Student: The target is the bacterial phosphohistidine phosphatase SixA: MLELYVMRHAKSSWDNLQLPDHDRPLSDRGKRNAKKICEFFVKKQIKFDLVLVSSSIRTKKTLKILQKKLEKPKKIITSKSLYLADENKIALKIKKIKKDYKKVLLINHEPAVTNLVNYLVKNKENSLFKLMNYKFPTAAFAKIVFDLDNWSKINDRTGLLKNFIRPKDI

The starting design is an 83-residue minibinder: MIKFIMIINIIILLILQFLIIVIRILLRILKYNPNNKDDVKKKINKKMRRVLTKMVYRLWDLKDFVRDEYEELKEEEKKKKKK

Here is the predicted structure of the unmutated complex.
Amino acid sequence: MLELYVMRHAKSSWDNLQLPDHDRPLSDRGKRNAKKICEFFVKKQIKFDLVLVSSSIRTKKTLKILQKKLEKPKKIITSKSLYLADENKIALKIKKIKKDYKKVLLINHEPAVTNLVNYLVKNKENSLFKLMNYKFPTAAFAKIVFDLDNWSKINDRTGLLKNFIRPKDI
Amino acid sequence: MIKFIMIINIIILLILQFLIIVIRILLRILKYNPNNKDDVKKKINKKMRRVLTKMVYRLWDLKDFVRDEYEELKEEEKKKKKK
């Protein structure tokens, strides 16, 4: 059984408009909300084997906040190719994950996180799926479970949306 | 004053949503017709799709920021009416 946690980065700041988009930092509210999600993962004893994170400052800083209390994953991959990638490119990268990595956290951007979940899940009558499609807020995550033994076998509608957690739910 | 600022935010949200829709339509057109015959046109198409994708993601983050500001103002007005 494979588990994919699709997380949108925490709220970014627009205080410095001269910064390139890639380099925009987190807002204070974003930092607080990422901390709430970190505490949720710790309370639920969630451990990740692999973290895939976009190269942007806002996604890396989101991960840095999680790392303050979360157990160290076996591997962290920071990739420029995940920065503003569409869901198809992201799915191809996920298919290449070693089968040894059962719990994977992806930290990425909207609208790609919503589009990726829409591509992967089959249980679209789920109220959480509808809630997510209405708004996928910053720092929120969707948990997808696959009854598969290898990431290479993921495809459209092979996963089940098990959970969708927002900072305000905590 | 709060209601005036809330109206401005709604207008901004509508403009941002319209821009996102237009750019996503352009992305669909470019993705459908990638100009396979000409390597120069193929490279321009790919670069254009990257620029437009970056615009969509940036506008999406800004839209969510404005929406959060609107929702905070709405909560403040609701609390005033309960007093």

How does it sit on the target?

Tutor: The predictions find no reliable placement for it. All structures and binding effects here are computed, with no experimental measurements behind them. Each round makes swaps in the binder and compares the result with the parent, the best design so far.

Student: Would W60->H + K63->Y be a step backward?

Tutor: Yes, predicted binding worsens. Both positions lie in the binder's second helix, but neither design has a settled pose, so there are no contacts to explain the drop.

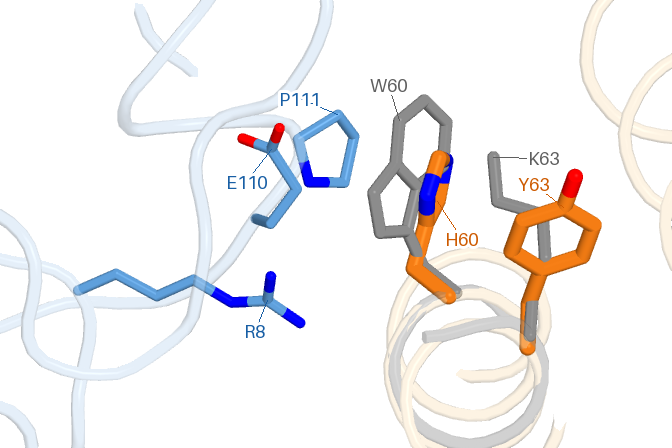
W60->H + K63->Y near target R8, E110 and P111, with old side chains gray, new ones orange and target residues blue. These views use one predicted model apiece and draw its polar contacts as dashes; only those that persist from model to model count as bonds in the text.

Student: Consider D68->L + E72->Q. Does it raise, lower or preserve binding?

Tutor: It lowers it, by prediction. Two negative charges leave the second helix, though with the pose still uncertain I can't assign them partners.

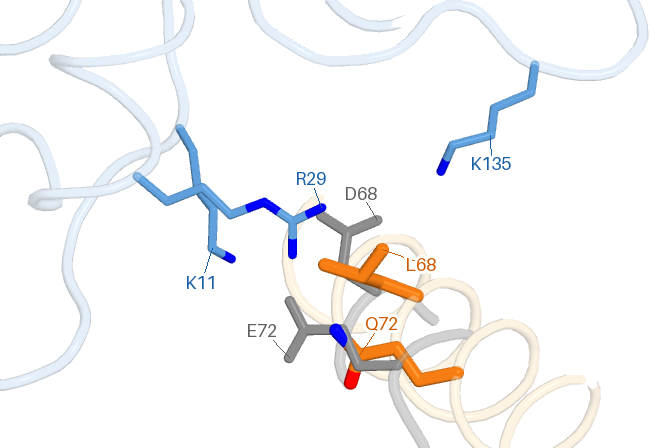
D68->L + E72->Q near target K11, R29 and K135.

Student: Does T53->V + W60->R outperform the parent?

Tutor: No, it is predicted to underperform. The binder loses a hydroxyl and trades an aromatic ring for a positive charge, again with no dependable pose to interpret.

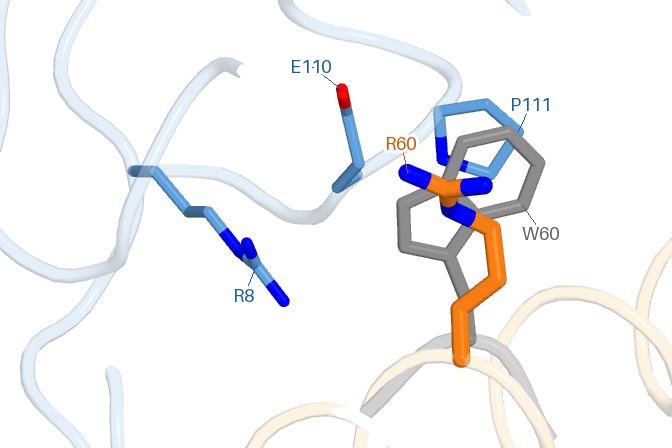
W60->R near target R8, E110 and P111.

Student: What happens with K31->R + F65->H?

Tutor: Predicted binding goes up, and a defined pose appears. R31, in the binder's first helix, forms a salt bridge with target D86. H65, in the second, lies against target W14 and hydrogen-bonds to target K11. Histidine offers a flat ring plus polar nitrogens, which plausibly suits that mixed surface, though the swaps share the credit. This becomes the parent.

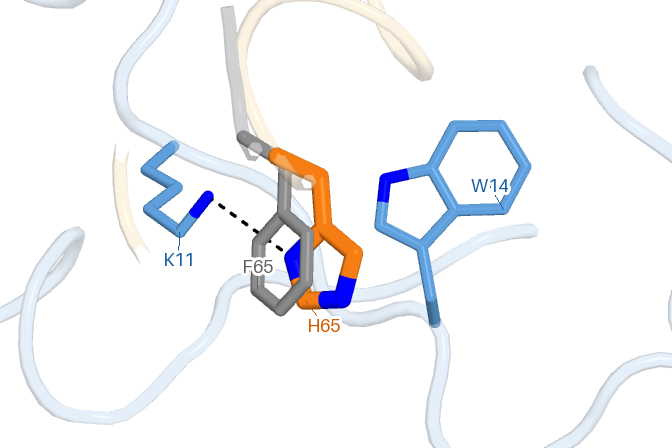
F65->H beside target K11 and W14.

Student: Describe how V56->W + D68->W binds compared with the parent.

Tutor: Far more weakly, the predictions say, and the pose becomes uncertain. In the parent, V56 just grazes target P111, while D68 makes salt bridges with target K11 and R29. Tryptophan cannot replace that charge pairing, and two bulky rings may also crowd the interface.

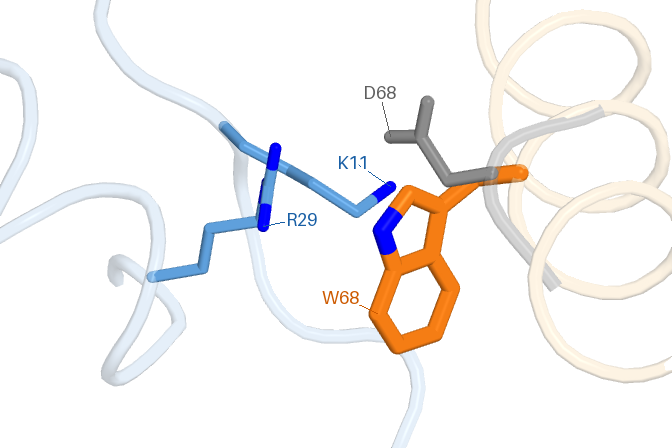
D68->W beside target K11 and R29.

Student: Before I order L62->I + D68->A, does it hurt binding?

Tutor: Yes, predicted binding suffers, and the placement is no longer reliable. Binder L62 rests against target W14, and isoleucine changes its shape. Alanine removes the charge facing target K11 and R29 without adding bulk, hinting that the missing acid matters.

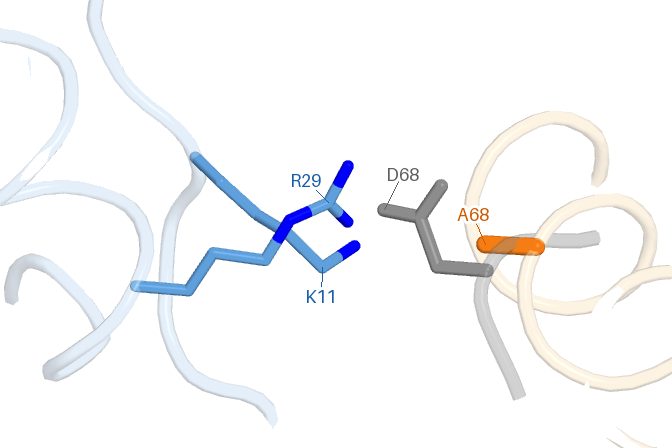
D68->A beside target K11 and R29.

Student: Would K54->F + D61->N be a step backward?

Tutor: No, more like standing still in the predictions, so the parent stays. Binder position 54 leans on target L84 with either side chain. D61 has salt bridges to target R8, R24 and R58, but also sits near the like-charged target D21. N61 instead hydrogen-bonds to target R8 and the backbone of target E110. Those bonds and relief from repulsion may offset the lost bridges.

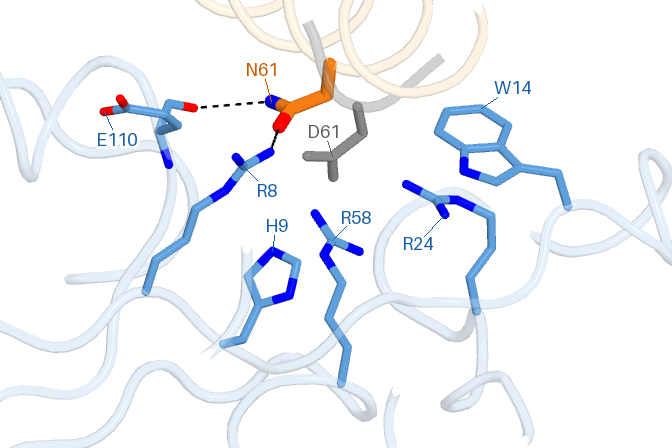
D61->N among target R8, H9, W14, R24, R58 and E110.

Student: Does K54->R + D61->T raise, lower or preserve binding?

Tutor: It preserves predicted binding. Binder R54 keeps the contact with target L84, while T61 gives up the salt bridges and settles against target W14. Elsewhere, binder H65 gains a hydrogen bond to target W14 and binder E71 pairs with target K135, perhaps compensating. Neither swap is kept.

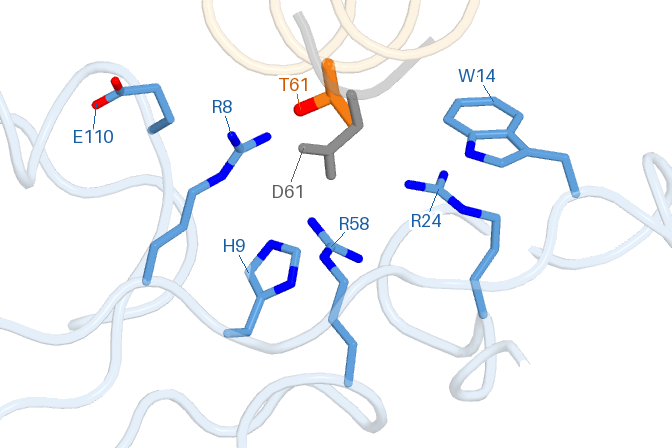
D61->T among target R8, H9, W14, R24, R58 and E110.

Student: Does K54->E + D64->N outperform the parent?

Tutor: No, it underperforms in the predictions and has no settled pose. The parent's K54 touches target L84, and its D64 forms a salt bridge with target R8. Neutralizing D64 could be the cost, or glutamate could suit position 54 poorly. This pair can't separate them.

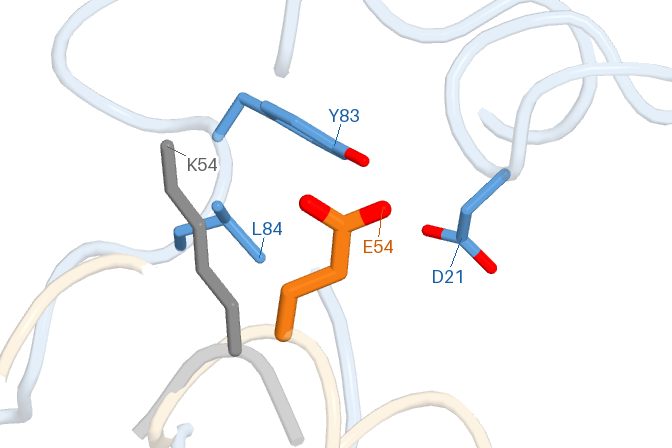
K54->E near target D21, Y83 and L84.

Student: What happens with Y57->H + R58->Q + H65->F?

Tutor: Predicted binding stays put, as does the parent. Like the tyrosine, binder H57 nestles among target L84, H109, P111 and A112 and hydrogen-bonds to the backbone of target A85. Binder Q58 keeps its predecessor's contact with target D21 and adds L84. F65 still covers target W14 but loses the hydrogen bond to target K11, so that bond looks dispensable in this combination.

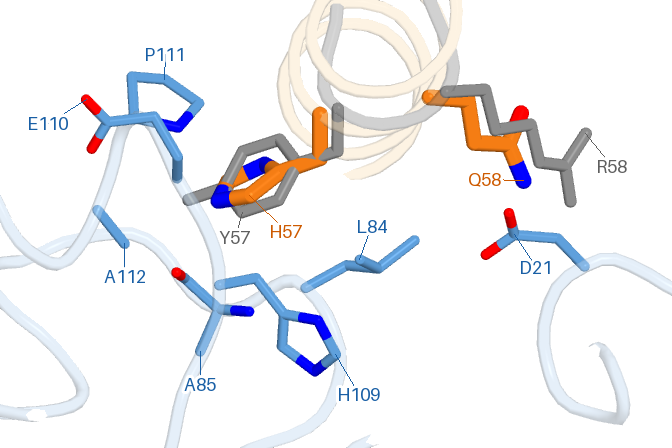
Y57->H + R58->Q near target D21, L84, A85, H109, E110, P111 and A112.

Student: How does W60->K + D68->V bind compared with the parent?

Tutor: It is predicted to bind much more weakly, without a trustworthy pose. Binder W60 lies across target E110 and P111, and flexible lysine lacks its flat face. Valine also removes the acid paired with target K11 and R29. Either loss could contribute.

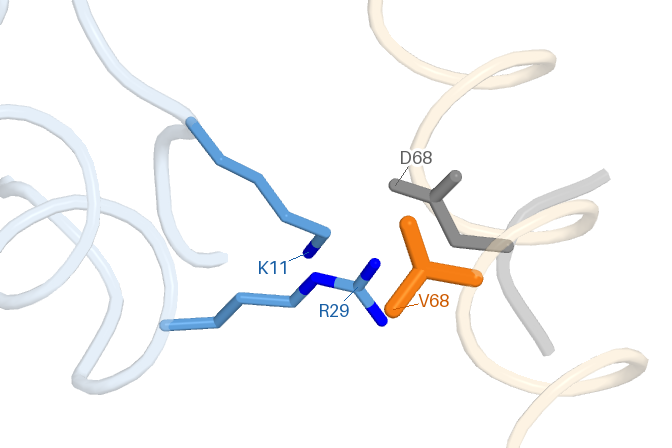
D68->V beside target K11 and R29.

Student: Before I order T53->V + H65->Y + D68->N, does it hurt binding?

Tutor: Yes, it suffers badly in the predictions, and the pose dissolves. Binder T53 only brushes target L84, and tyrosine puts a larger ring where H65 meets target K11 and W14. Asparagine nearly matches D68 in shape but lacks its charge. Every variant replacing D68 has fared worse, which suggests the charge matters, although other swaps always came along.

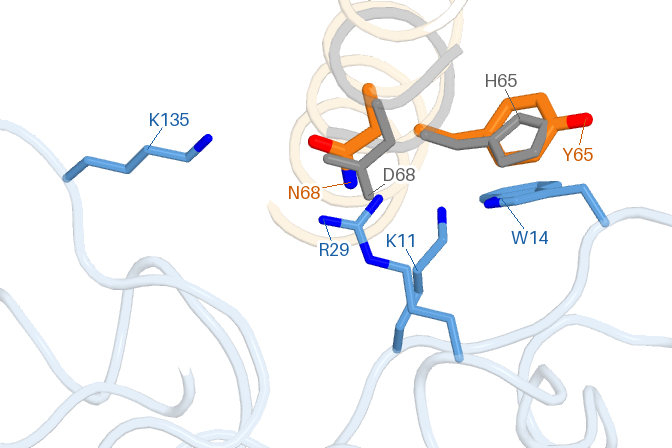
H65->Y + D68->N near target K11, W14, R29 and K135.

Student: Would R31->Q + W60->D + D61->E be a step backward?

Tutor: No, predicted binding is about level, and the parent stays. Binder Q31 loses the bridge to target D86, and D60 hardly reaches target P111. The longer E61 keeps bridges to target R24 and R58, loses R8, and adds contact with W14 and a hydrogen bond to S12. Binder D64 also gains a bridge to target K135. The gains may balance the losses.

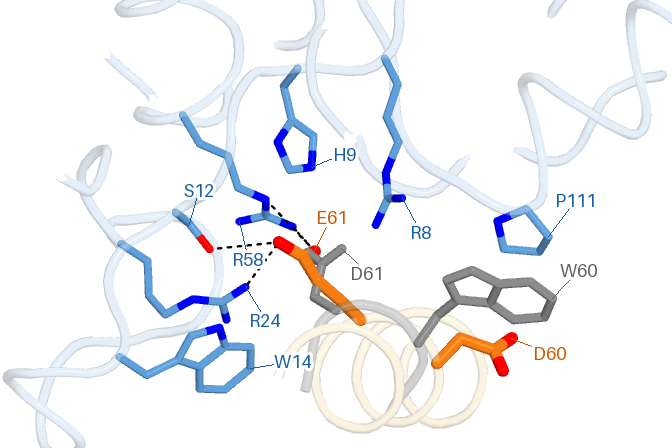
W60->D + D61->E near target R8, H9, S12, W14, R24, R58 and P111.

Student: Does D61->S + L62->D raise, lower or preserve binding?

Tutor: It lowers predicted binding. Binder S61 touches target W14 but has no salt bridges, and D62 largely loses leucine's contact with that ring. Binder H65 and D68 also lose their links to target K11 and R29, respectively. Since other uncharged residues were tolerated at 61, I suspect the acid replacing a hydrophobic side chain at 62.

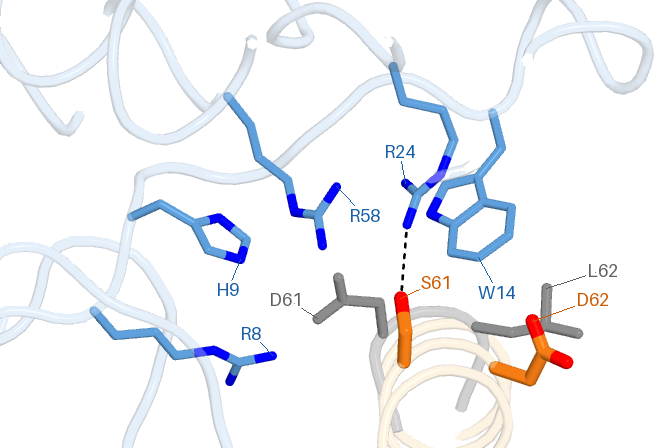
D61->S + L62->D near target R8, H9, W14, R24 and R58.

Student: Does R31->Y + L62->P outperform the parent?

Tutor: No, it falls far short in the predictions, with no clear placement. Tyrosine gives up the bridge to target D86, but losing that was tolerable with glutamine. Proline is the likelier culprit, since it removes the leucine against target W14 and tends to disrupt helices.

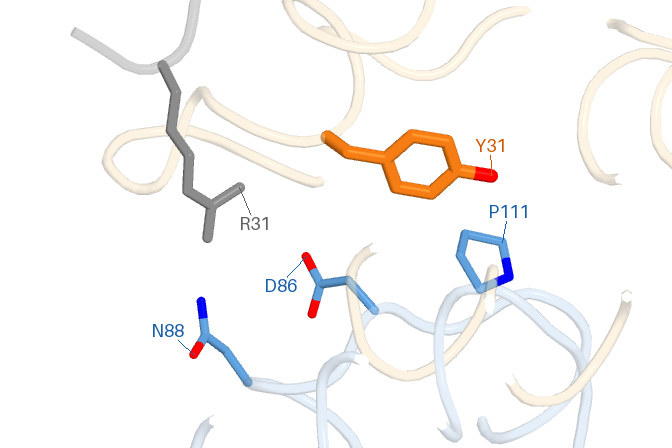
R31->Y, with the variant laid onto the parent's pose, near target D86, N88 and P111.

Student: What happens with V56->L + Y57->V + W60->H?

Tutor: Predicted binding rises sharply, making this the parent. Binder L56 rests firmly on target P111, which valine only skimmed. The smaller V57 keeps target L84 and H109 but gives up tyrosine's other contacts, including the backbone hydrogen bond. H60 still covers target E110 and P111. Binder T53 now sits against target L84, and binder R58 shifts from target D21 to W14.

Smaller side chains at 57 and 60 may let the helix seat better, but no swap is isolated. W60->H also appeared in a losing pair in the first round, so context matters.

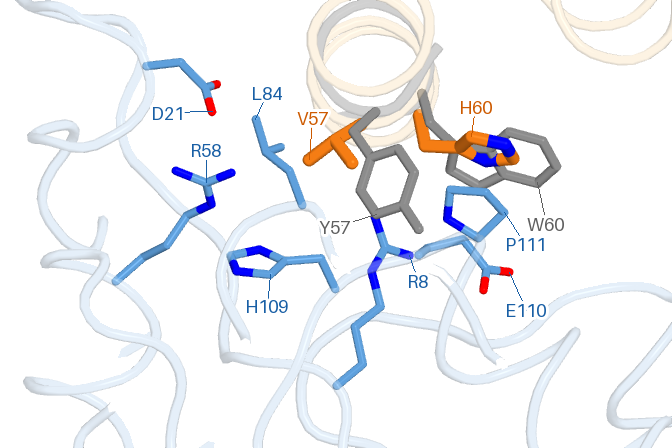
Y57->V + W60->H near target R8, D21, R58, L84, H109, E110 and P111.

Student: How does T53->M + E72->D bind compared with the parent?

Tutor: More tightly, by prediction, and both swaps are kept. Where threonine met only target L84, the long, flexible M53 also reaches target D86 and P111. Binder D72 retains glutamate's salt bridge with target R29, and binder R50 gains contact with target L84. Broader packing seems the likeliest explanation, though the shorter acid may contribute.

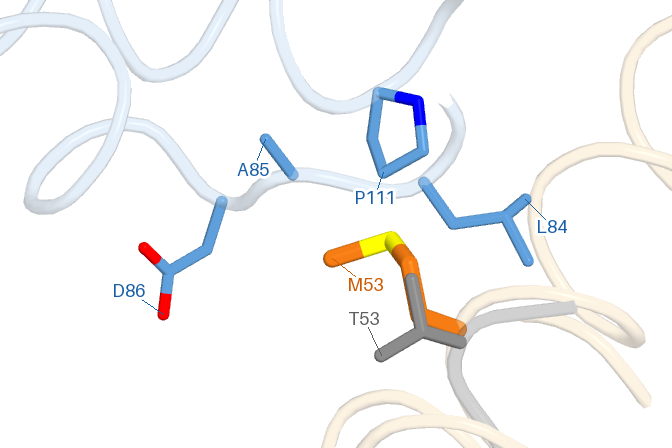
T53->M beside target L84, A85, D86 and P111.

Student: Which design comes out best overall?

Tutor: That one, with a confident interface and far better predicted binding than the start. It carries K31->R + T53->M + V56->L + Y57->V + W60->H + F65->H + E72->D, giving: MIKFIMIINIIILLILQFLIIVIRILLRILRYNPNNKDDVKKKINKKMRRVLMKMLVRLHDLKDHVRDEYEDLKEEEKKKKKK

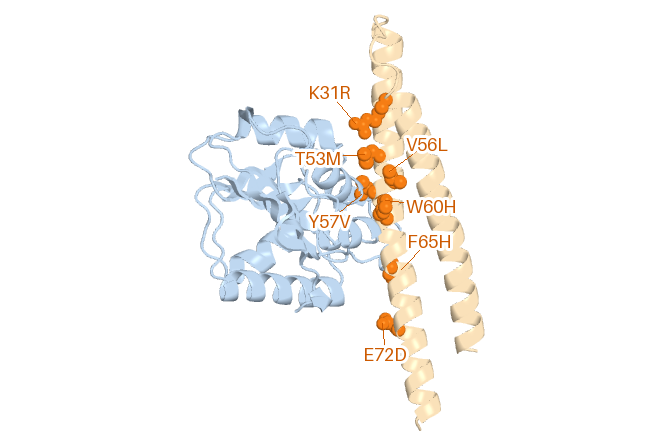
The final complex, with the target pale blue, the binder pale orange and side chains differing from the start as orange spheres.

Student: So what does this target want from a binder?

Tutor: The predictions favor one helix carrying most of the interface. At one end, aliphatic side chains at binder positions 53, 56 and 57 cover the patch formed by target L84, H109 and P111, with histidine at 60 over target E110 and P111. In the middle, leucine at 62 and a ring at 65, histidine or phenylalanine, meet target W14.

Acids face the target's basic residues: binder D64 pairs with R8, D68 with K11 and R29, and D72 with R29. Binder D61 also bridges target arginines, but appears more replaceable. So does binder R31, which reaches from the first helix to target E87 in the final design.

The predictions argue most consistently against removing the acid at 68. They also discourage aspartate or proline at 62, and an acid at 54 combined with a neutral 64. Because swaps always came in groups, these preferences remain inferences.